# Changes to a minibinder against an ECF sigma-24 subunit

The target is the RNA polymerase sigma-24 subunit, ECF subfamily, from Bacillota.

Target sequence: MTPATNQRHPDAELSFAELYDLYFAPVNRYLRYRLDSVWDADDLTTTVFMKALENFHKYRGDGPFAAWIFRITHNVYVDYMRGRREYAGNDVLLELAATSDGGPEEQILQGEELRKLRQLLRDLAPDYRDVVALRYAGDLKFAQIAQVLGKTESAVRMLHHRALKQLRSKYAAREGGMPDAGK

Starting binder sequence: GKYRKEFAEVLKKEGPEESSLEPLEEMAKAALEELKKKDNEEVVKDMLEVFEDYAMAAGGDPEFKKEILEVAEEFLKKLEEIREKKEKKKQ

In silico complex, binder last:
């Protein structure tokens, strides 16, 4: 035993019911962001919490519950998408379940900009999409994203940087193309 | 399995909107009695599917889903107790 084991993350002192109250909305928002169907997103949210409950004894409080539950969420999402490849359902327009990490003013003003951003995100490589979604829809820190994806924090920071660079480039291209028609 | 089929019949007669957890709790108790006699992973999977089916049928009601998950949590705790007792008897 080390001194660090005496300082378990505060989430470990909460019951599963209390953690459910804290994390239902973040997980549901993330899945609604990633998926084209609100119905599927709500069903997968249930699956995530059933799996979390089944494995709750494995949560030792080594870190925030957020990283732990989002690893389950990511795995459920990946399994779902693997089953959907036969249908090519990834191309269906998604309703946005989560907003950008901007302030309330951006949320209020973002109706059309949100649709544009969803389109740009759809075009990203899978690793870029995963990092961006976990960062902005999942509200995770880079160290937590690294735990979720099984990557180093350095790799996550590099993927995030490259993803933002690609998004800026694609956004600038749309702004600089035909301004009002047939893009 | 047989528990999932029984539960589907309960849902046909009374939707989850009846808000009674008694059928679910009774089914969980019956499964635990079966598992006391013989540990059977198929029975455990069957009951986990029942809890998930019920929670999905609750639609967008996070509070009712939470109540269902609390029944599932008690089931899993009692299952762990059963398995620990069986391990100690083998030692």
């Amino acid at each position: 035993m080390t001194p660090a084991t005496n300082q378990r993350h505060p989430d470990a002192e909460l019951s599963f019911a209390e953690l459910y109250d804290l994390y239902f909305a973040p997980v549901n928002r993330y899945l609604r962001y990633r998926l084209d169907s609100v119905w599927d997103a709500d069903d997968l949210t249930t699956t995530v919490f059933m799996k979390a409950l089944e494995n709750f004894h494995k949560y030792r409080g080594d870190g925030p519950f957020a990283a732990w539950i989002f690893r389950i969420t990511h795995n459920v999402y990946v399994d779902y998408m693997r089953g959907r490849r036969e249908y090519a359902g990834n191309d269906v327009l998604l309703e946005l379940a989560a907003t950008s990490d901007g302030g309330p003013e951006e949320q209020i003003l973002q109706g059309e900009e949100l649709r544009k951003l969803r389109q740009l995100l759809r075009d990203l490589a899978p690793d870029y999409r995963d990092v961006v979604a976990l960062r902005y829809a999942g509200d995770l820190k880079f160290a937590q994203i690294a735990q979720v994806l099984g990557k180093t924090e350095s790799a996550v920071r590099m993927l995030h940087h490259r993803a933002l660079k690609q998004l800026r480039s694609k956004y600038a291209a749309r702004e600089g193309g035909m301004p009002d028609a047939g893009k | 399995g047989k528990y999932r089929k029984e539960f589907a019949e309960v849902l046909k007669k009374e939707g989850p909107e009846e808000s009674s957890l008694e059928p679910l709790e009774e089914m969980a108790k019956a499964a635990l009695e079966e598992l006391k006699k013989k540990d059977n992973e198929e029975v455990v999977k069957d009951m986990l599917e029942v809890f998930e089916d019920y929670a999905m049928a609750a639609g967008g009601d996070p509070e009712f889903k939470k109540e269902i998950l609390e029944v599932a949590e008690e089931f899993l705790k009692k299952l762990e107790e059963i398995r620990e007792k069986k391990e100690k008897k083998k030692q």

All structures and binding outcomes here are computed predictions, not laboratory measurements.

1. As a result of E52I, much of the predicted affinity is lost relative to the starting binder, our first reference. E52, on binder helix 3, hydrogen-bonds to target T47 and lies against both T47 and M50. Isoleucine cannot make that bond, which may explain the loss, but the mutant has no reliable placement on the target in which to check.

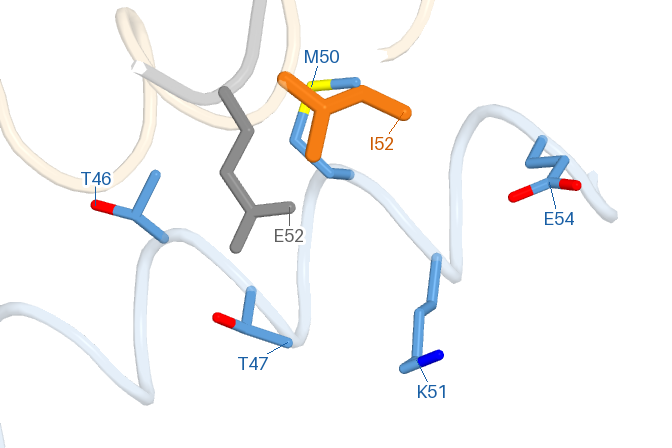
E52I laid onto the reference pose, with the old side chain gray, the new one orange, and target residues including T47, M50 and E54 blue. The close-ups each come from a single predicted structure, whose polar contacts are dashed; the text goes by what most predictions agree on, which may be fewer bonds.

2. Judged against the reference, the N40P mutant's predicted hold is far looser. N40 sits in a binder loop and makes no lasting contact with the target, yet the complex becomes uncertain without it. Proline restricts the backbone and lacks an amide hydrogen, so it may disturb the loop and the helices it connects.

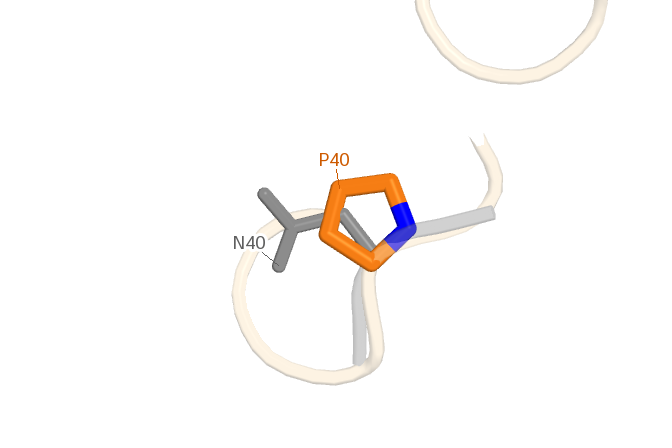
N40P, with no target residue near enough to draw.

3. The bottom line on K66F/L76S is much poorer predicted binding. On binder helix 4, K66 lies along target A17, Y20 and D21 and forms a salt bridge with D21, while binder L76 meets target L53. The mutant finds no convincing binding mode. Phenylalanine gives up the charge and serine most of a hydrophobic side chain, and either could be responsible.

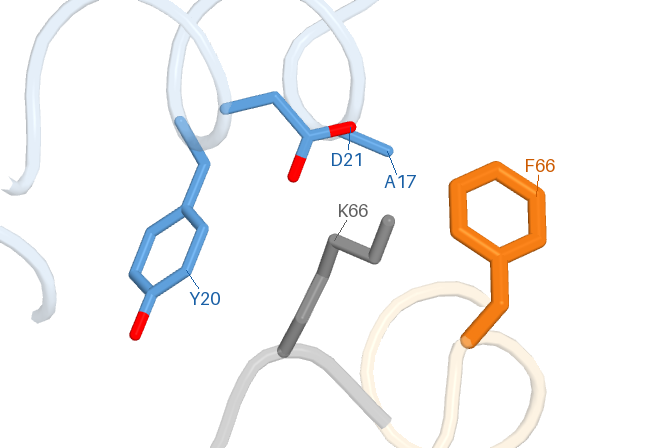
K66F laid onto the reference pose beside target A17, Y20 and D21.

4. With K66I/E73V, predicted affinity falls sharply and the binder's position is again uncertain. Isoleucine cannot pair with target D21, and valine shortens the helix 4 side chain that reaches target L53. Both are also β-branched, which helices tolerate less well. The lost salt bridge is a suspect shared with the previous mutant, though neither isolates it.

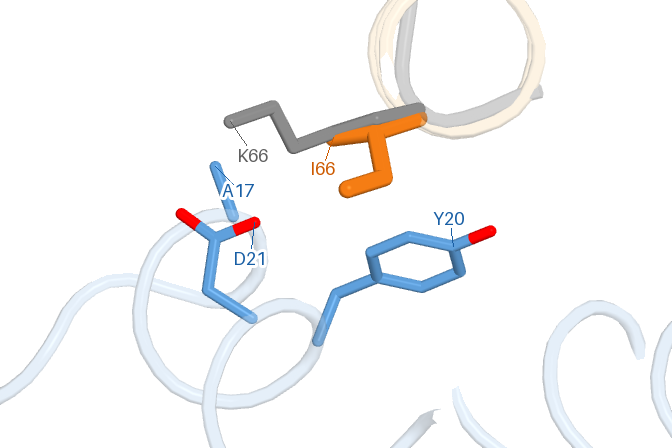
K66I superimposed on the reference pose near target A17, Y20 and D21.

5. Compared with the reference, P62R has a firmer modelled hold, and it becomes the new reference. Early in binder helix 4, P62 makes a backbone hydrogen bond to target Y20 and rests on target F24. Arginine keeps both and adds packing against Y20. Its long chain and flat guanidinium group plausibly suit this aromatic patch better than a compact proline ring.

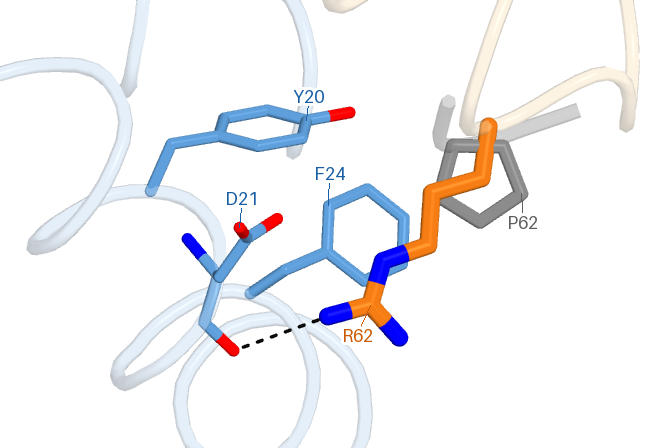
P62R with target Y20, D21 and F24.

6. For E52I on the R62 background, the result is much poorer predicted binding. The reference still uses E52 against target T47 and M50, and the mutant cannot be placed with confidence. The gain at binder position 62 apparently does not make the glutamate dispensable.

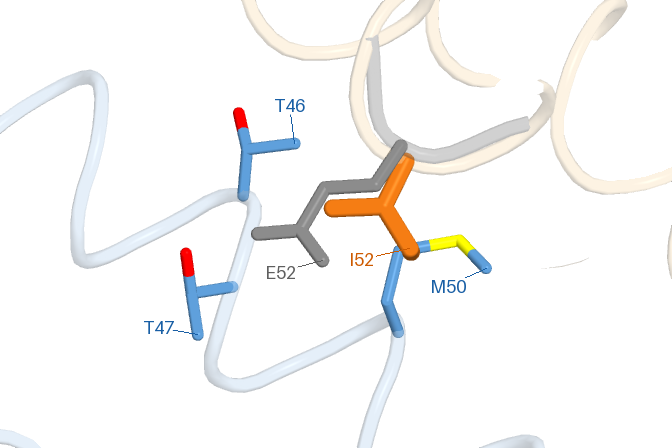
E52I laid onto the reference pose beside target T46, T47 and M50.

7. As a result of R62M/K65D, a large share of the predicted affinity is lost, and no dependable complex emerges. Methionine replaces the arginine on target Y20 and F24, while a short, acidic aspartate replaces the helix 4 lysine that hydrogen-bonds to target T46. Target D42 is nearby, so repulsion is possible, but the two changes cannot be separated.

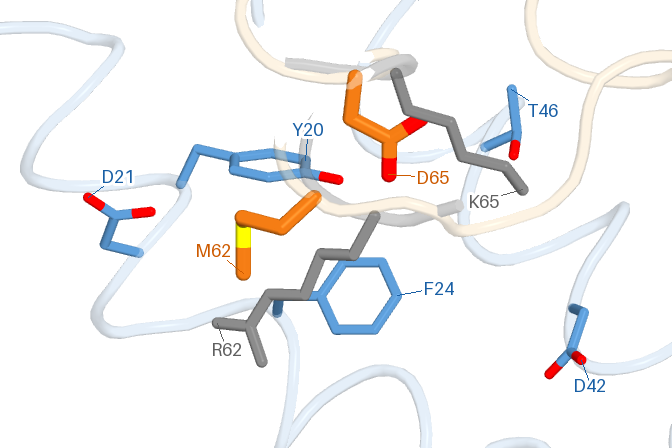
R62M/K65D superimposed on the reference pose near target Y20, F24, D42 and T46.

8. Set against the reference, K65E has a far looser predicted hold. Glutamate still hydrogen-bonds to target T46 and even packs against Y20 and T46. Elsewhere, however, binder E52 loses its packing with target T47, and binder L69 with target M50. A hydrogen bond alone therefore seems insufficient, and reversing the charge near target D42 may push the surfaces out of register.

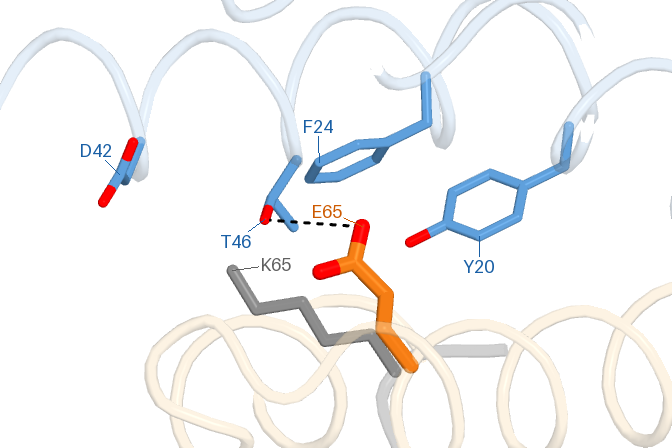
K65E with target Y20, F24, D42 and T46.

9. The upshot of A55T/K65S is much poorer computed binding, with no well-defined arrangement on the target. A55, on binder helix 3, only grazes target T46, and threonine may crowd that spot. Serine is probably too short to reproduce the lysine's hydrogen bond to the same T46. Either change, or both, could account for the loss.

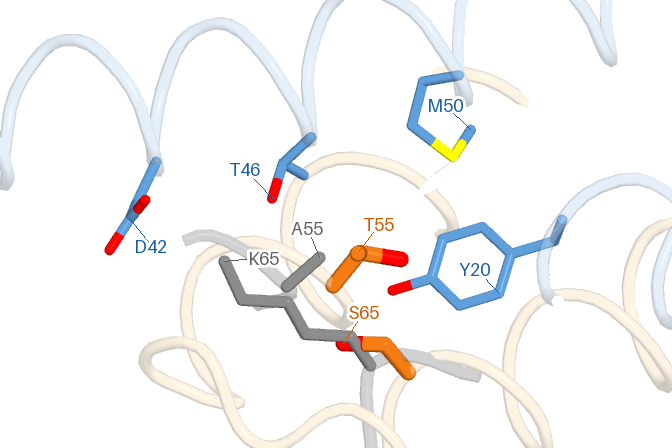
A55T/K65S with target Y20, D42, T46 and M50.

10. With F7M/S19A, predicted affinity is gained, and both changes join R62 in the reference. Position 7 is on binder helix 1 and position 19 in a loop, and neither consistently touches the target before or after. The contacts do not explain the gain. An effect on the binder's own fold is conceivable, but neither change can be credited alone.

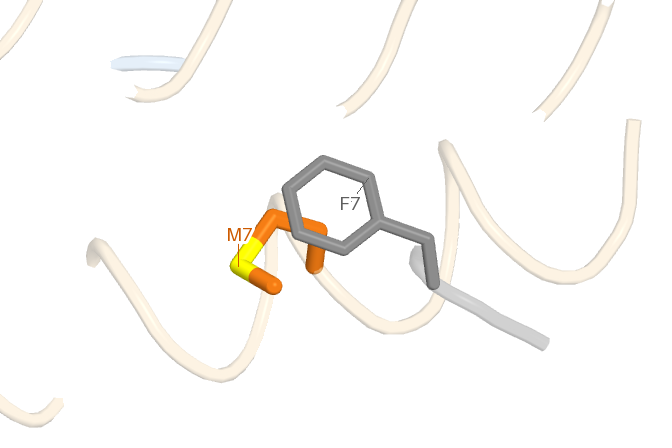
F7M, with no target residue within drawing distance.

11. Judged against the reference, the E73V mutant's modelled hold is far looser. Glutamate lies against target L53, whereas valine contacts target F16. Further along helix 4, binder R62 loses its backbone hydrogen bond to target Y20, and binder E63 moves away from the similarly charged target D21. This suggests a shift of the helix that costs more than any relief from repulsion returns.

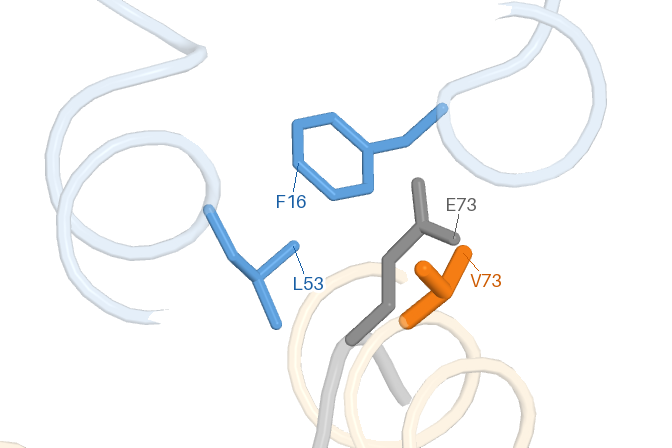
E73V with target F16 and L53.

12. The bottom line on G59R is improved predicted binding, and the change is carried into the reference. The glycine, in the binder loop between helices 3 and 4, has no persistent target contact. Arginine lies against target W39 and forms a salt bridge with D43, a natural match for an aromatic ring beside an acid and the likely source of the gain. Binder L69 also picks up target F49, while binder E70 lets go of target A17.

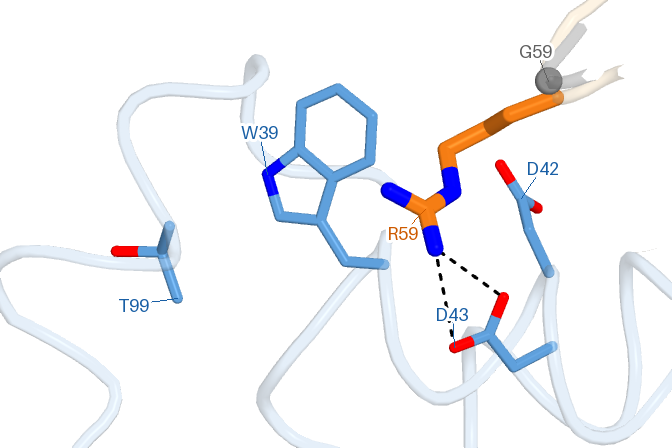
G59R with target W39, D42 and D43.

13. As a result of R62A, predicted affinity drops steeply. In this reference R62 makes the backbone hydrogen bond to target Y20 and packs against F24, and alanine retains both. The only contact lost is between binder L69 and target F49, so the contacts explain little of so large a drop. Arginine's length or charge may help seat helix 4, which would also fit its advantage over proline.

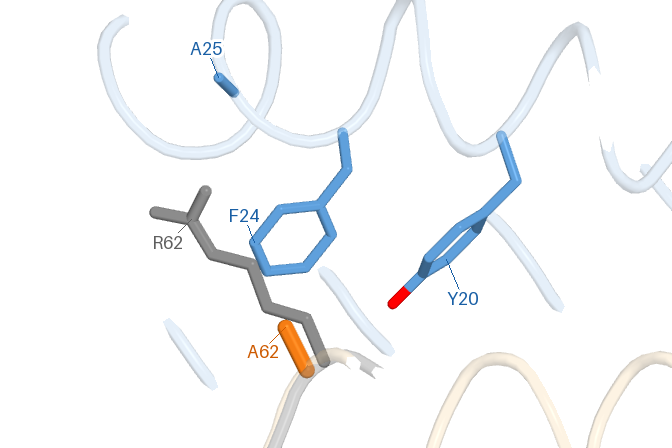
R62A with target Y20, F24 and A25.

14. Next to the reference, A30E has a predicted hold that is neither appreciably firmer nor looser, and the change is not kept. The position is on binder helix 2, where neither side chain makes sustained contact with the target, so the added charge presumably has little to act on.

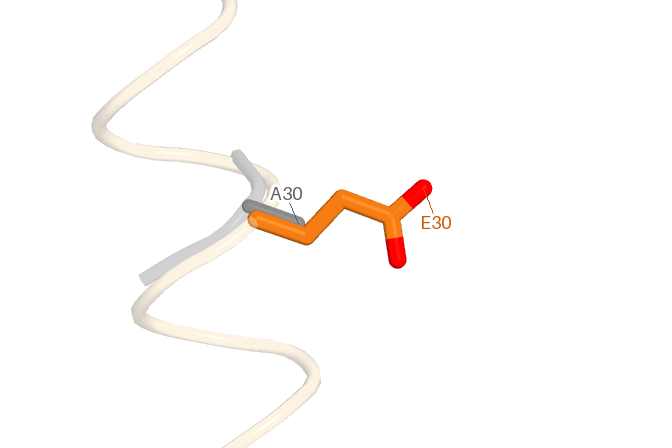
A30E, with no target residue close enough to show.

15. For A55E, the result is much poorer predicted binding. Alanine brushes target T46, and glutamate does little more, brushing T46 and M50. Binder L69 and E70 gain packing with target F16 and A17 respectively, and binder E73 hydrogen-bonds to the F16 backbone. Meanwhile binder E52 loses its packing with target T47, binder R62 loses its backbone bond to target Y20, and binder E63 leaves target D21. The larger, charged residue seems to tilt the binder into a less favorable fit.

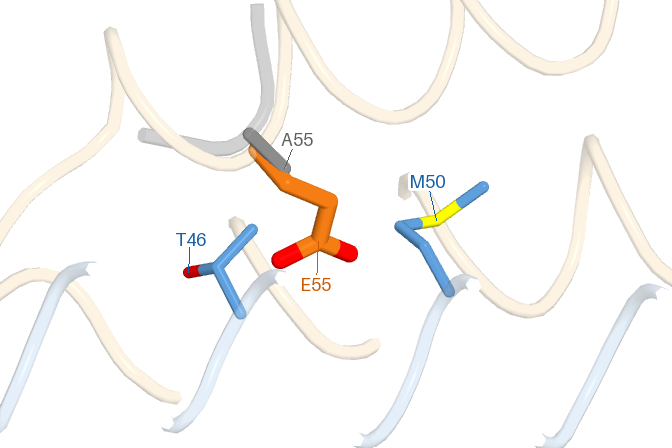
A55E with target T46 and M50.

16. With E73K, much of the predicted affinity is lost. The binder side chain leaves target L53 and settles against target Y20. Lysine is long and suits a helix, so valine's shape cannot be the whole story at this position. Both replacements give up the negative charge and the L53 contact, and either may help hold helix 4 in register.

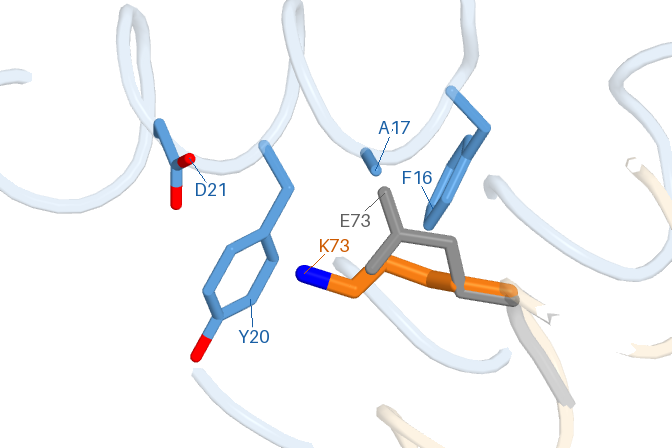
E73K, with the reference binder laid onto the mutant's pose, near target F16, A17, Y20 and D21.

The best design is F7M/S19A/G59R/P62R, which is predicted to bind far better than the starting binder.

Final binder sequence: GKYRKEMAEVLKKEGPEEASLEPLEEMAKAALEELKKKDNEEVVKDMLEVFEDYAMAARGDREFKKEILEVAEEFLKKLEEIREKKEKKKQ

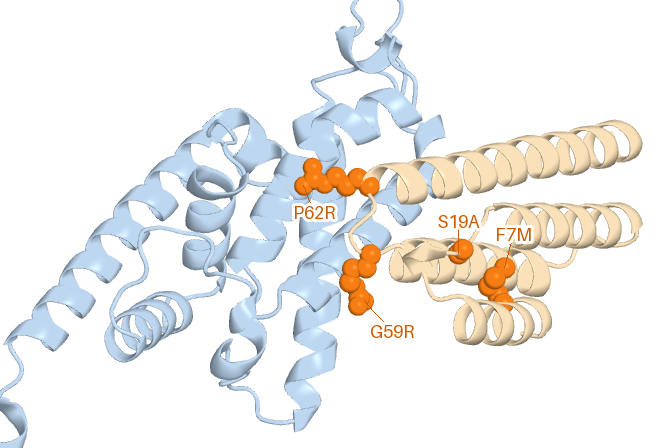
The whole final complex, with the target pale blue, the binder pale orange, and the side chains changed by F7M/S19A/G59R/P62R as orange spheres.

The predictions favor a binder that presents helices 3 and 4, and the loop between them, to the target's helical face. The hydrophobic contacts come from binder F51 on target M50, L69 on target Y20, F49 and M50, and L76 on target L53, flanked by binder L48 on target E54 and M56 on target D43 and T46. None of these was changed alone, so their importance is inferred from the structure.

Around them, long basic side chains are preferred: binder R59 at target W39 and D43, R62 at target Y20 and F24, K65 at target T46 and, less certainly, K66 at target D21. Positive charge is not favored everywhere, though. Glutamate does best of the residues tried at binder position 73, against target L53, and at position 52, where it hydrogen-bonds to target T47. Binder position 55 is probably best kept small.

The predictions argue against an acid at binder position 55 or 65, alanine at 62, proline at 40, and trading the charged interface residues for β-branched hydrophobic ones. They also suggest caution about any new contact that comes with the loss of binder E52's packing on target T47 or binder R62's backbone bond to target Y20.